Substitutions in an antibody against a GNAT family acetyltransferase

The target was a GNAT family N-acetyltransferase from Pseudomonadota: MTDYSCLLETPSVQVYQALRTGSGLSGKTDEAALRGLPNTLFAVQILHQSQPVGMGRVIGDGGCFFQVVDIAVLKAHQGKGLGKRIMGEILKYIEANVPESGYVSLIADGQAQDLYAQFGFVHTAPRSVGMAYRRPGEGA

The starting antibody Fv, numbered sequentially along each chain, was: VH: QVQLKESGPGLVAPSQSLSITCTVSGFSLTSYDVNWVRQPPGKGLEWLGMISDDDSLAYNSALKSRLSISKDNSKSQVFLKMNSLHTDDTARYYCARVMRLSLDYWGQGTTLTVSS VL: DIQMTQSPASLSASVGETVTITCRASGNEELPVAWYQQKQGKSPQLLVYYDSKLADGVPSRFSGSGSGTQYSLKINSLQPEDFGSYYCQHGDYAPSTFGGGTKLEIK

Co-folded model of the target and the binder:
Amino acid sequence: MTDYSCLLETPSVQVYQALRTGSGLSGKTDEAALRGLPNTLFAVQILHQSQPVGMGRVIGDGGCFFQVVDIAVLKAHQGKGLGKRIMGEILKYIEANVPESGYVSLIADGQAQDLYAQFGFVHTAPRSVGMAYRRPGEGA
Amino acid sequence: QVQLKESGPGLVAPSQSLSITCTVSGFSLTSYDVNWVRQPPGKGLEWLGMISDDDSLAYNSALKSRLSISKDNSKSQVFLKMNSLHTDDTARYYCARVMRLSLDYWGQGTTLTVSS
Amino acid sequence: DIQMTQSPASLSASVGETVTITCRASGNEELPVAWYQQKQGKSPQLLVYYDSKLADGVPSRFSGSGSGTQYSLKINSLQPEDFGSYYCQHGDYAPSTFGGGTKLEIK
């Protein structure tokens, strides 16, 4: 039986949706995914027996601002170091491709902070804080 | 300031067990992985295993049946235990911290001699 | 476990020369590779992580490169303090492995 392997390729909309919801992240509409995925700067997928079981993406303008998004591992495959493997590929990309003065950020959910700190991400507080736009009526 | 320091028995007889303690400071064991590495005299580095920030474990497959790694987060200590020692286990034993998938800080190592 | 085949095992060179040390990973996985320097009687020290990124305080005469399963450490303009042993490491989460090492000696 084959172990895990990496595929450095943006996932399809169907794979993307499956990985988000199967990892415990909220879903995206098909329209959002169809519009967003082609604008990916870098992507990694983790495969098990040729099936995608994890992913990570970098988005941004390619120069000034970059964001790490969509770090996801299917629940059945969690606890096996795959998040660290995904982050390793992302940081290889960042170190090779982000120019001087490029700013790389992410929003860490809960316990994921400990993962990202091991790859050099630090809290920006108190100098700055993350803010999210809440649309009128959303979650009301 | 990040530091790691190994301490162990120095000399152990064959067939006995080894216990080495890695005491860390300047970082939390709940936030970083620690690896164990050994180096026999005049030879290269051999990865032994690791304990992760979330207590996940991995071992060198050739040694797995004899190795046990554990930690006490509150004491900032990581423990390496090896059973059924052979003279071939004579080596300098290191612990090291993982950062960016690499070993950025190493202890000075402690020498184990397995001899009757 | 992934095997790291490091070559050469031993290398003699003069101060001022340029040398290259190589590692090849078994399998097809593209994982980060790190390089370490060990001076005689000392603990290893990190030189390179993520294949090519220099650790803090490492002189720019050191450079790492690689892709796929092939990785190299290059040392330009050797200095007397560069003699010692060098190891690559394939940074898989577990299990991890070191190359067999390269002893760099003064000619």

All structures, and all verdicts on whether binding rose, fell or held steady, were computed rather than measured.

Step 1 made the substitution H:S56I in CDR-H2 (H: and L: mark the antibody's heavy and light chains; target residues have no prefix). Modelled with the target, this variant appeared to be a stronger binder. The serine had only grazed G79, whereas isoleucine packed against both G79 and K80 in a target loop. Glycine leaves its backbone exposed and lysine has a long hydrocarbon stem, so a larger nonpolar side chain probably found more surface to rest on. The variant became the template, the design on which further substitutions were made.

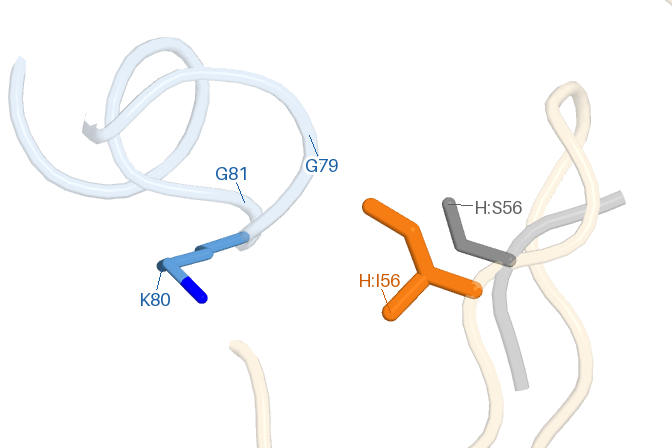
H:S56I beside G79, K80 and G81, with the old side chain in gray, the new one in orange and target residues in blue. Here and below, any dashes link polar atoms that lie close in one sampled model; a bond that most other predictions lack is treated as absent in the text.

Step 2 examined H:D53Q/L:D51Q, and predicted binding was greatly diminished. In the template, H:D53 in CDR-H2 formed a salt bridge with K84 and a hydrogen bond with Q118, while L:D51 in CDR-L2 paired with K92. The variant could not be placed reliably on the target. Glutamine is longer than aspartate and uncharged, so either substitution could have disturbed a lysine pairing. Neither was kept.

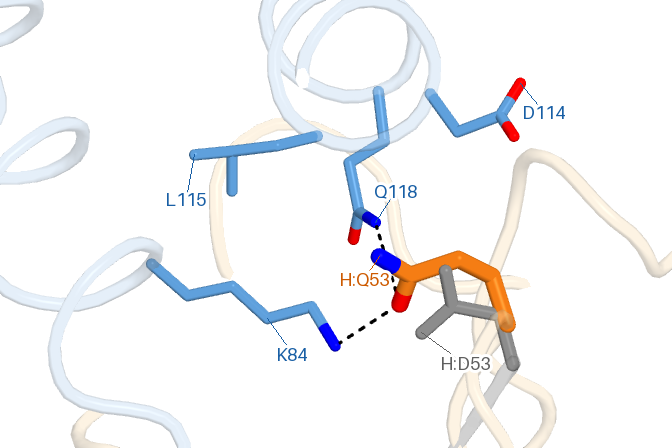
H:D53Q with target residues K84, D114, L115 and Q118.

Step 3, H:M99Y/L:D51N, sharply weakened the computed affinity. H:M99 in CDR-H3 had lain against Q118, and L:D51 had supplied the charge opposite K92. Tyrosine added a rigid ring at the first site, and asparagine kept roughly the old shape at the second but removed the charge. No dependable complex emerged to show which mattered, and the template stayed as it was.

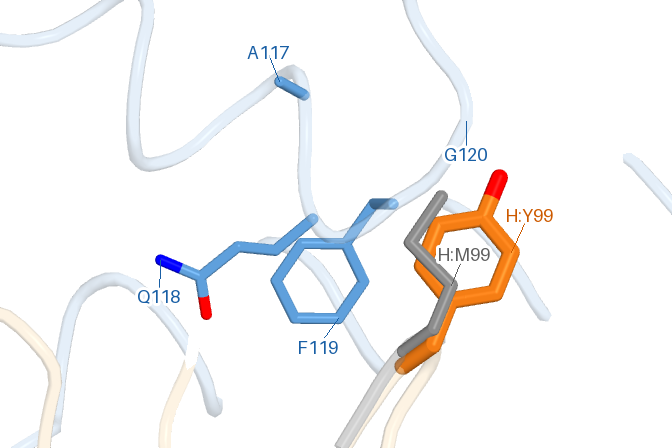
H:M99Y with target residues A117, Q118, F119 and G120.

In step 4, L:L31W/L:P32S in CDR-L1 left predicted binding about where it was. The leucine had brushed K92, and the tryptophan lay against R85 instead. The proline had lightly touched G88 and K92, and the serine kept only a faint contact with K92. An aromatic ring can sit well against arginine, but the pair brought no net gain and was not carried forward.

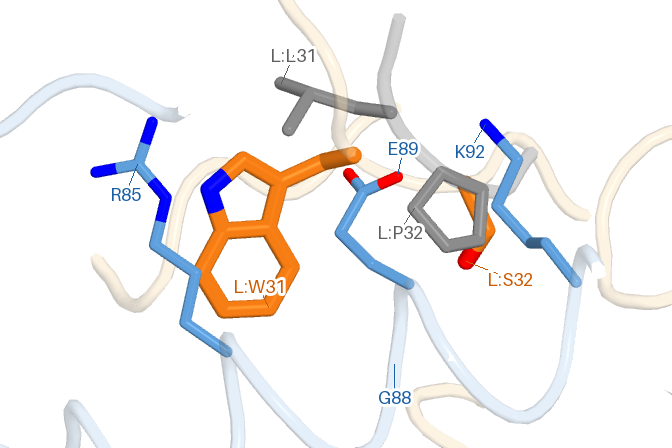
L:L31W/L:P32S with target residues R85, G88, E89 and K92.

Step 5 gave H:M99Y/L:E29V, which was expected to bind about as well as the template. Tyrosine kept the packing on Q118 and extended it to G120. In CDR-L1, valine gave up the glutamate's salt bridge with R85 and just reached K92. Elsewhere, the L:D51 bridge to K92 and the L:D92 bridge to R85 disappeared. H:R100 gained packing on L91, and L:E30 gained a backbone hydrogen bond to K92 but came near the like-charged E89. Gains and losses may have cancelled, and the template was retained. Since tyrosine was tolerated here, L:D51N became the likelier cause of the drop in step 3.

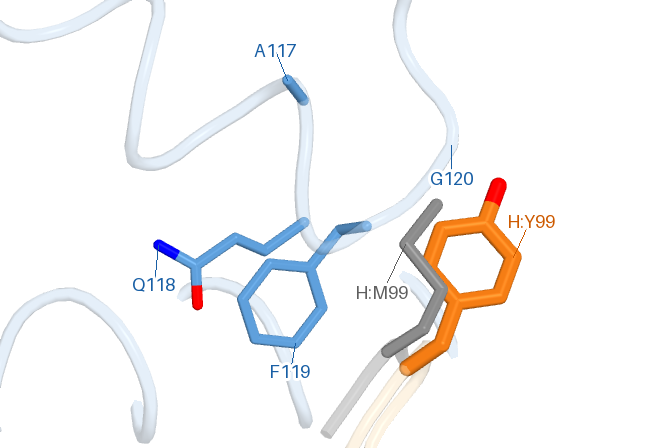
H:M99Y with A117, Q118, F119 and G120 of the target.

With step 6, H:L101E in CDR-H3, the modelled affinity was lowered. Both leucine and glutamate packed against F119, but the variant lost the contact between H:I56 and G79, along with the salt bridges from L:E29 to R85 and from L:D51 to K92. A carboxylate is a poor partner for the face of a phenyl ring, and accommodating it may have shifted the wider interface. The leucine stayed.

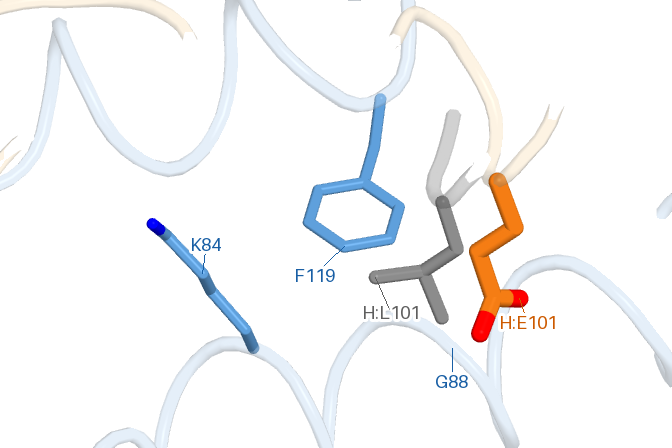
H:L101E with target residues K84, G88 and F119.

Step 7 produced L:D51E, seemingly a far weaker binder in the models. The aspartate had bridged to K92, and although glutamate carries the same charge, the variant had no convincing binding arrangement. One extra methylene may have been too much for this spot in CDR-L2. Loss of the bridge is an incomplete explanation, because step 5 lost it without an overall penalty. The aspartate was retained.

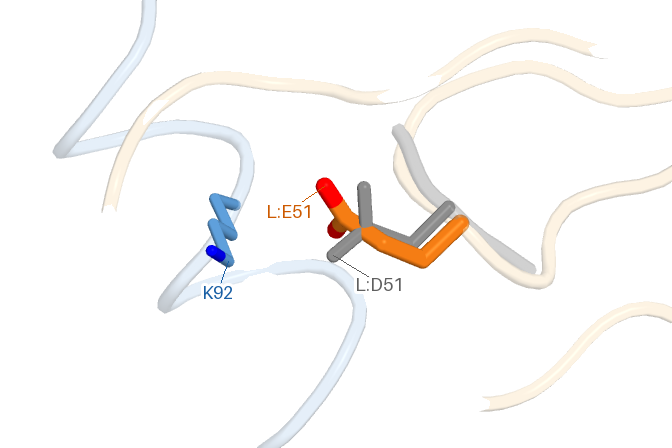
L:D51E with target residue K92.

In step 8, predicted binding was heavily diminished by H:I56S/L:E29D. The first substitution removed the isoleucine that packed on G79 and K80, and the second shortened the acid that paired with R85. No trustworthy complex was obtained. The starting design had docked with serine at H:56, which casts suspicion on L:E29D. Yet valine had been tolerated at L:29, so a missing salt bridge would not be enough to explain it. Both were dropped.

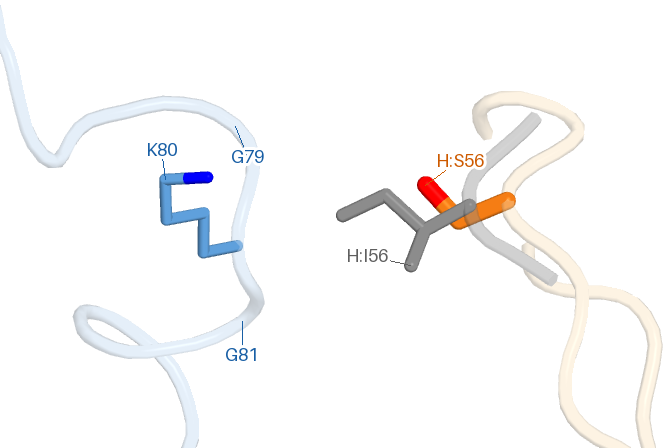
H:I56S with target residues G79, K80 and G81.

Step 9, H:D33S in CDR-H1, greatly weakened predicted affinity. H:D33 had joined H:D53 in holding K84 between two carboxylates. Serine is shorter and neutral, and the variant found no well-defined position on the target. This suggested that the second acid at K84 was important, and the template kept it.

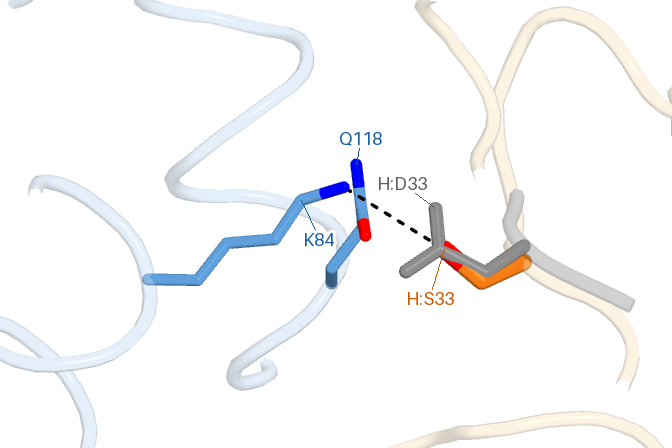
H:D33S with target residues K84 and Q118.

Step 10 introduced H:L101M/L:K53H, which weakened computed binding by a wide margin. H:L101 had packed on F119, and L:K53 in CDR-L2 had both packed against E95 and formed a salt bridge with it. Methionine remains nonpolar but is more flexible than leucine, while histidine is shorter than lysine and mostly neutral. Losing the charge opposite E95 is a plausible cause, though the variant's placement was too uncertain to tell and neither substitution was tried alone. The template was unchanged.

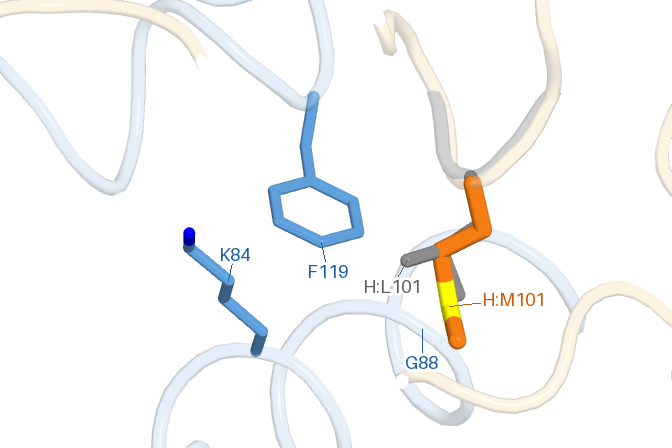
H:L101M with target residues K84, G88 and F119.

The step 11 variant, H:S31K/L:P32L, was predicted to bind much more tightly than the template. In CDR-H1, lysine preserved the serine's backbone hydrogen bond to Q118 and added packing against D114, whose negative charge may also have suited it. In CDR-L1, where proline had made only glancing contacts, leucine settled against L91, K92 and E95. On that helix, a leucine and the stems of two charged residues offer a nonpolar patch that the serine of step 4 was probably too small to cover.

The surrounding contacts changed too. L:Y50 gained a hydrogen bond to the F119 backbone and L:E30 a backbone hydrogen bond to K92. L:D92 switched its salt bridge from R85 to K92, while L:E29 and L:D51 lost theirs. The two substitutions shared the credit and entered the template together.

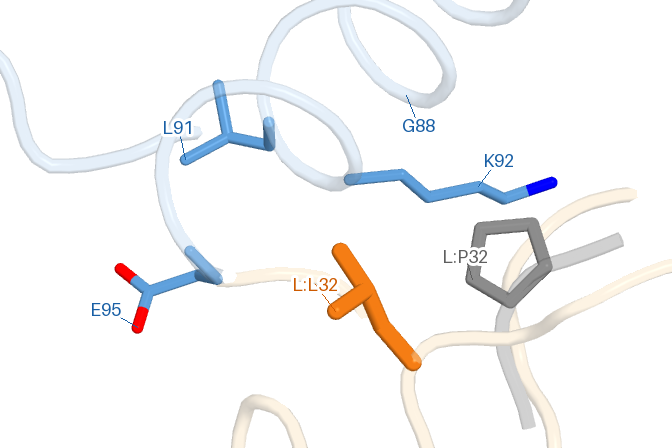
L:P32L with target residues G88, L91, K92 and E95.

Step 12 brought L:K53R/L:P95R, and the modelled affinity was raised. Arginine maintained the lysine's salt bridge with E95, perhaps with better geometry from its broad guanidinium group. At L:95 in CDR-L3, neither proline nor arginine made a lasting contact with the target. L:Y93 gained packing on K84, and L:D92 lost its bridge to K92. These shifts did not clearly account for the gain, but the variant became the template.

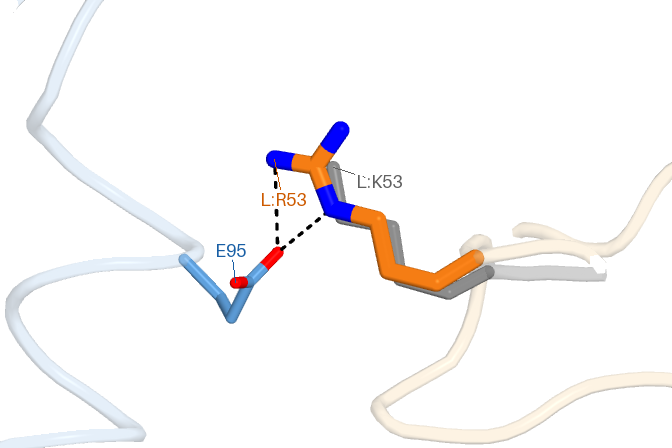
L:K53R with target residue E95.

Step 13, H:D33Y, appeared in the calculations to be a much weaker binder. It replaced a partner of K84 with a bulky neutral ring, and no reliable complex resulted. With small serine and large tyrosine both faring badly, the missing negative charge was the simplest shared explanation. H:D33 remained.

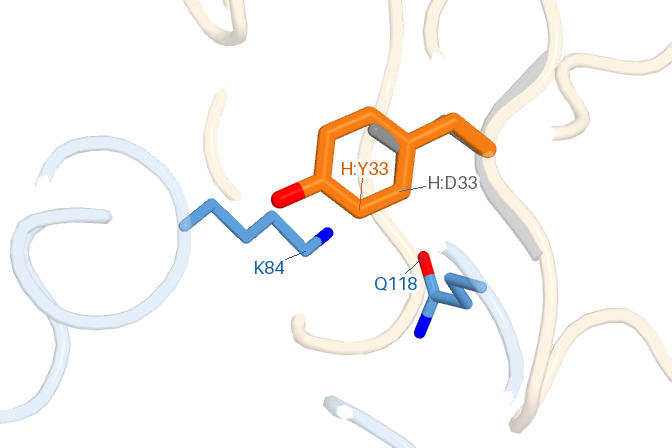
H:D33Y, laid onto the earlier design's pose, with target residues K84 and Q118.

In step 14, predicted binding was enhanced by H:L103F/L:A94L. Neither leucine nor phenylalanine at H:103 in CDR-H3 steadily touched the target, and at L:94 in CDR-L3 leucine merely skimmed M1, as alanine had. The contacts did not explain the improvement, although the larger side chains might have braced the antibody's own loops. Both joined the template.

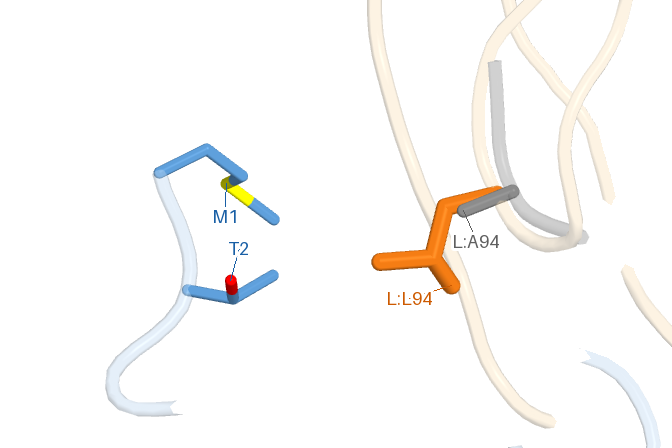
L:A94L with target residues M1 and T2.

Step 15, H:K31S/H:M99G, greatly weakened the computed affinity. Serine kept the backbone hydrogen bond to Q118 but lost the lysine's packing on D114. Glycine, lacking a side chain, hardly reached Q118 where methionine had packed against it, and may also have loosened CDR-H3. H:Y32 picked up contact with Q118, apparently too little to compensate. The cost could not be divided between the substitutions, and neither was adopted.

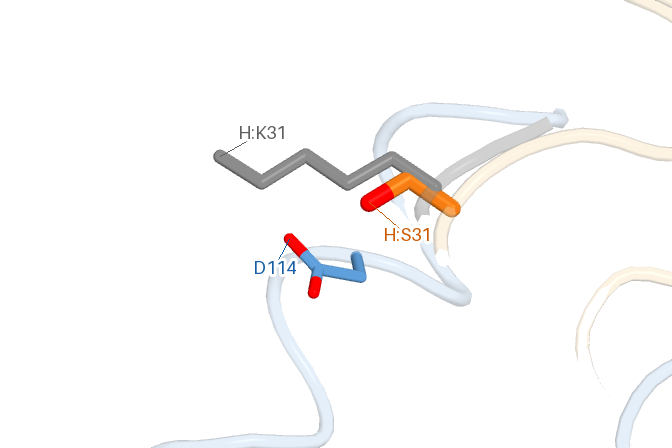
H:K31S with target residue D114.

The best design was therefore the one from step 14, carrying H:S31K/H:S56I/H:L103F/L:P32L/L:K53R/L:A94L/L:P95R. It had a confidently modelled interface and was predicted to bind far better than the starting antibody.

Its sequence was: VH: QVQLKESGPGLVAPSQSLSITCTVSGFSLTKYDVNWVRQPPGKGLEWLGMISDDDILAYNSALKSRLSISKDNSKSQVFLKMNSLHTDDTARYYCARVMRLSFDYWGQGTTLTVSS VL: DIQMTQSPASLSASVGETVTITCRASGNEELLVAWYQQKQGKSPQLLVYYDSRLADGVPSRFSGSGSGTQYSLKINSLQPEDFGSYYCQHGDYLRSTFGGGTKLEIK

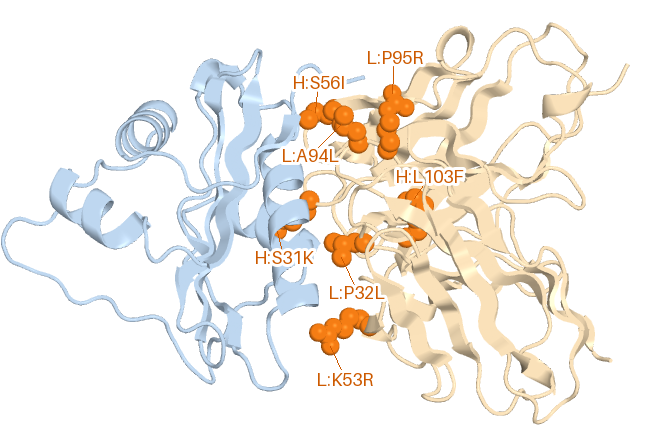
The final complex, with the target in pale blue, the antibody in pale orange and side chains that differ from the start as orange spheres.

For this target, the predictions favored aspartates at H:33 and H:53 around K84, and a long positive side chain at L:53 opposite E95. They favored nonpolar bulk at H:56 against G79 and K80, and leucine at H:101 against F119. Leucine at L:32, covering L91, K92 and E95, and lysine at H:31, beside D114, were favored as a pair. Q118 was held by backbone hydrogen bonds from H:31 and H:100 and by a sizeable side chain at H:99, while tyrosines at L:50 and L:93 covered the two ends of the stretch from G81 to E95.

The predictions argued against removing an acid from K84, putting one against F119, or trimming H:31 and H:99 together. They also argued against replacing L:D51, even though its salt bridge was absent from the final model. The salt bridges to R85, by contrast, appeared dispensable.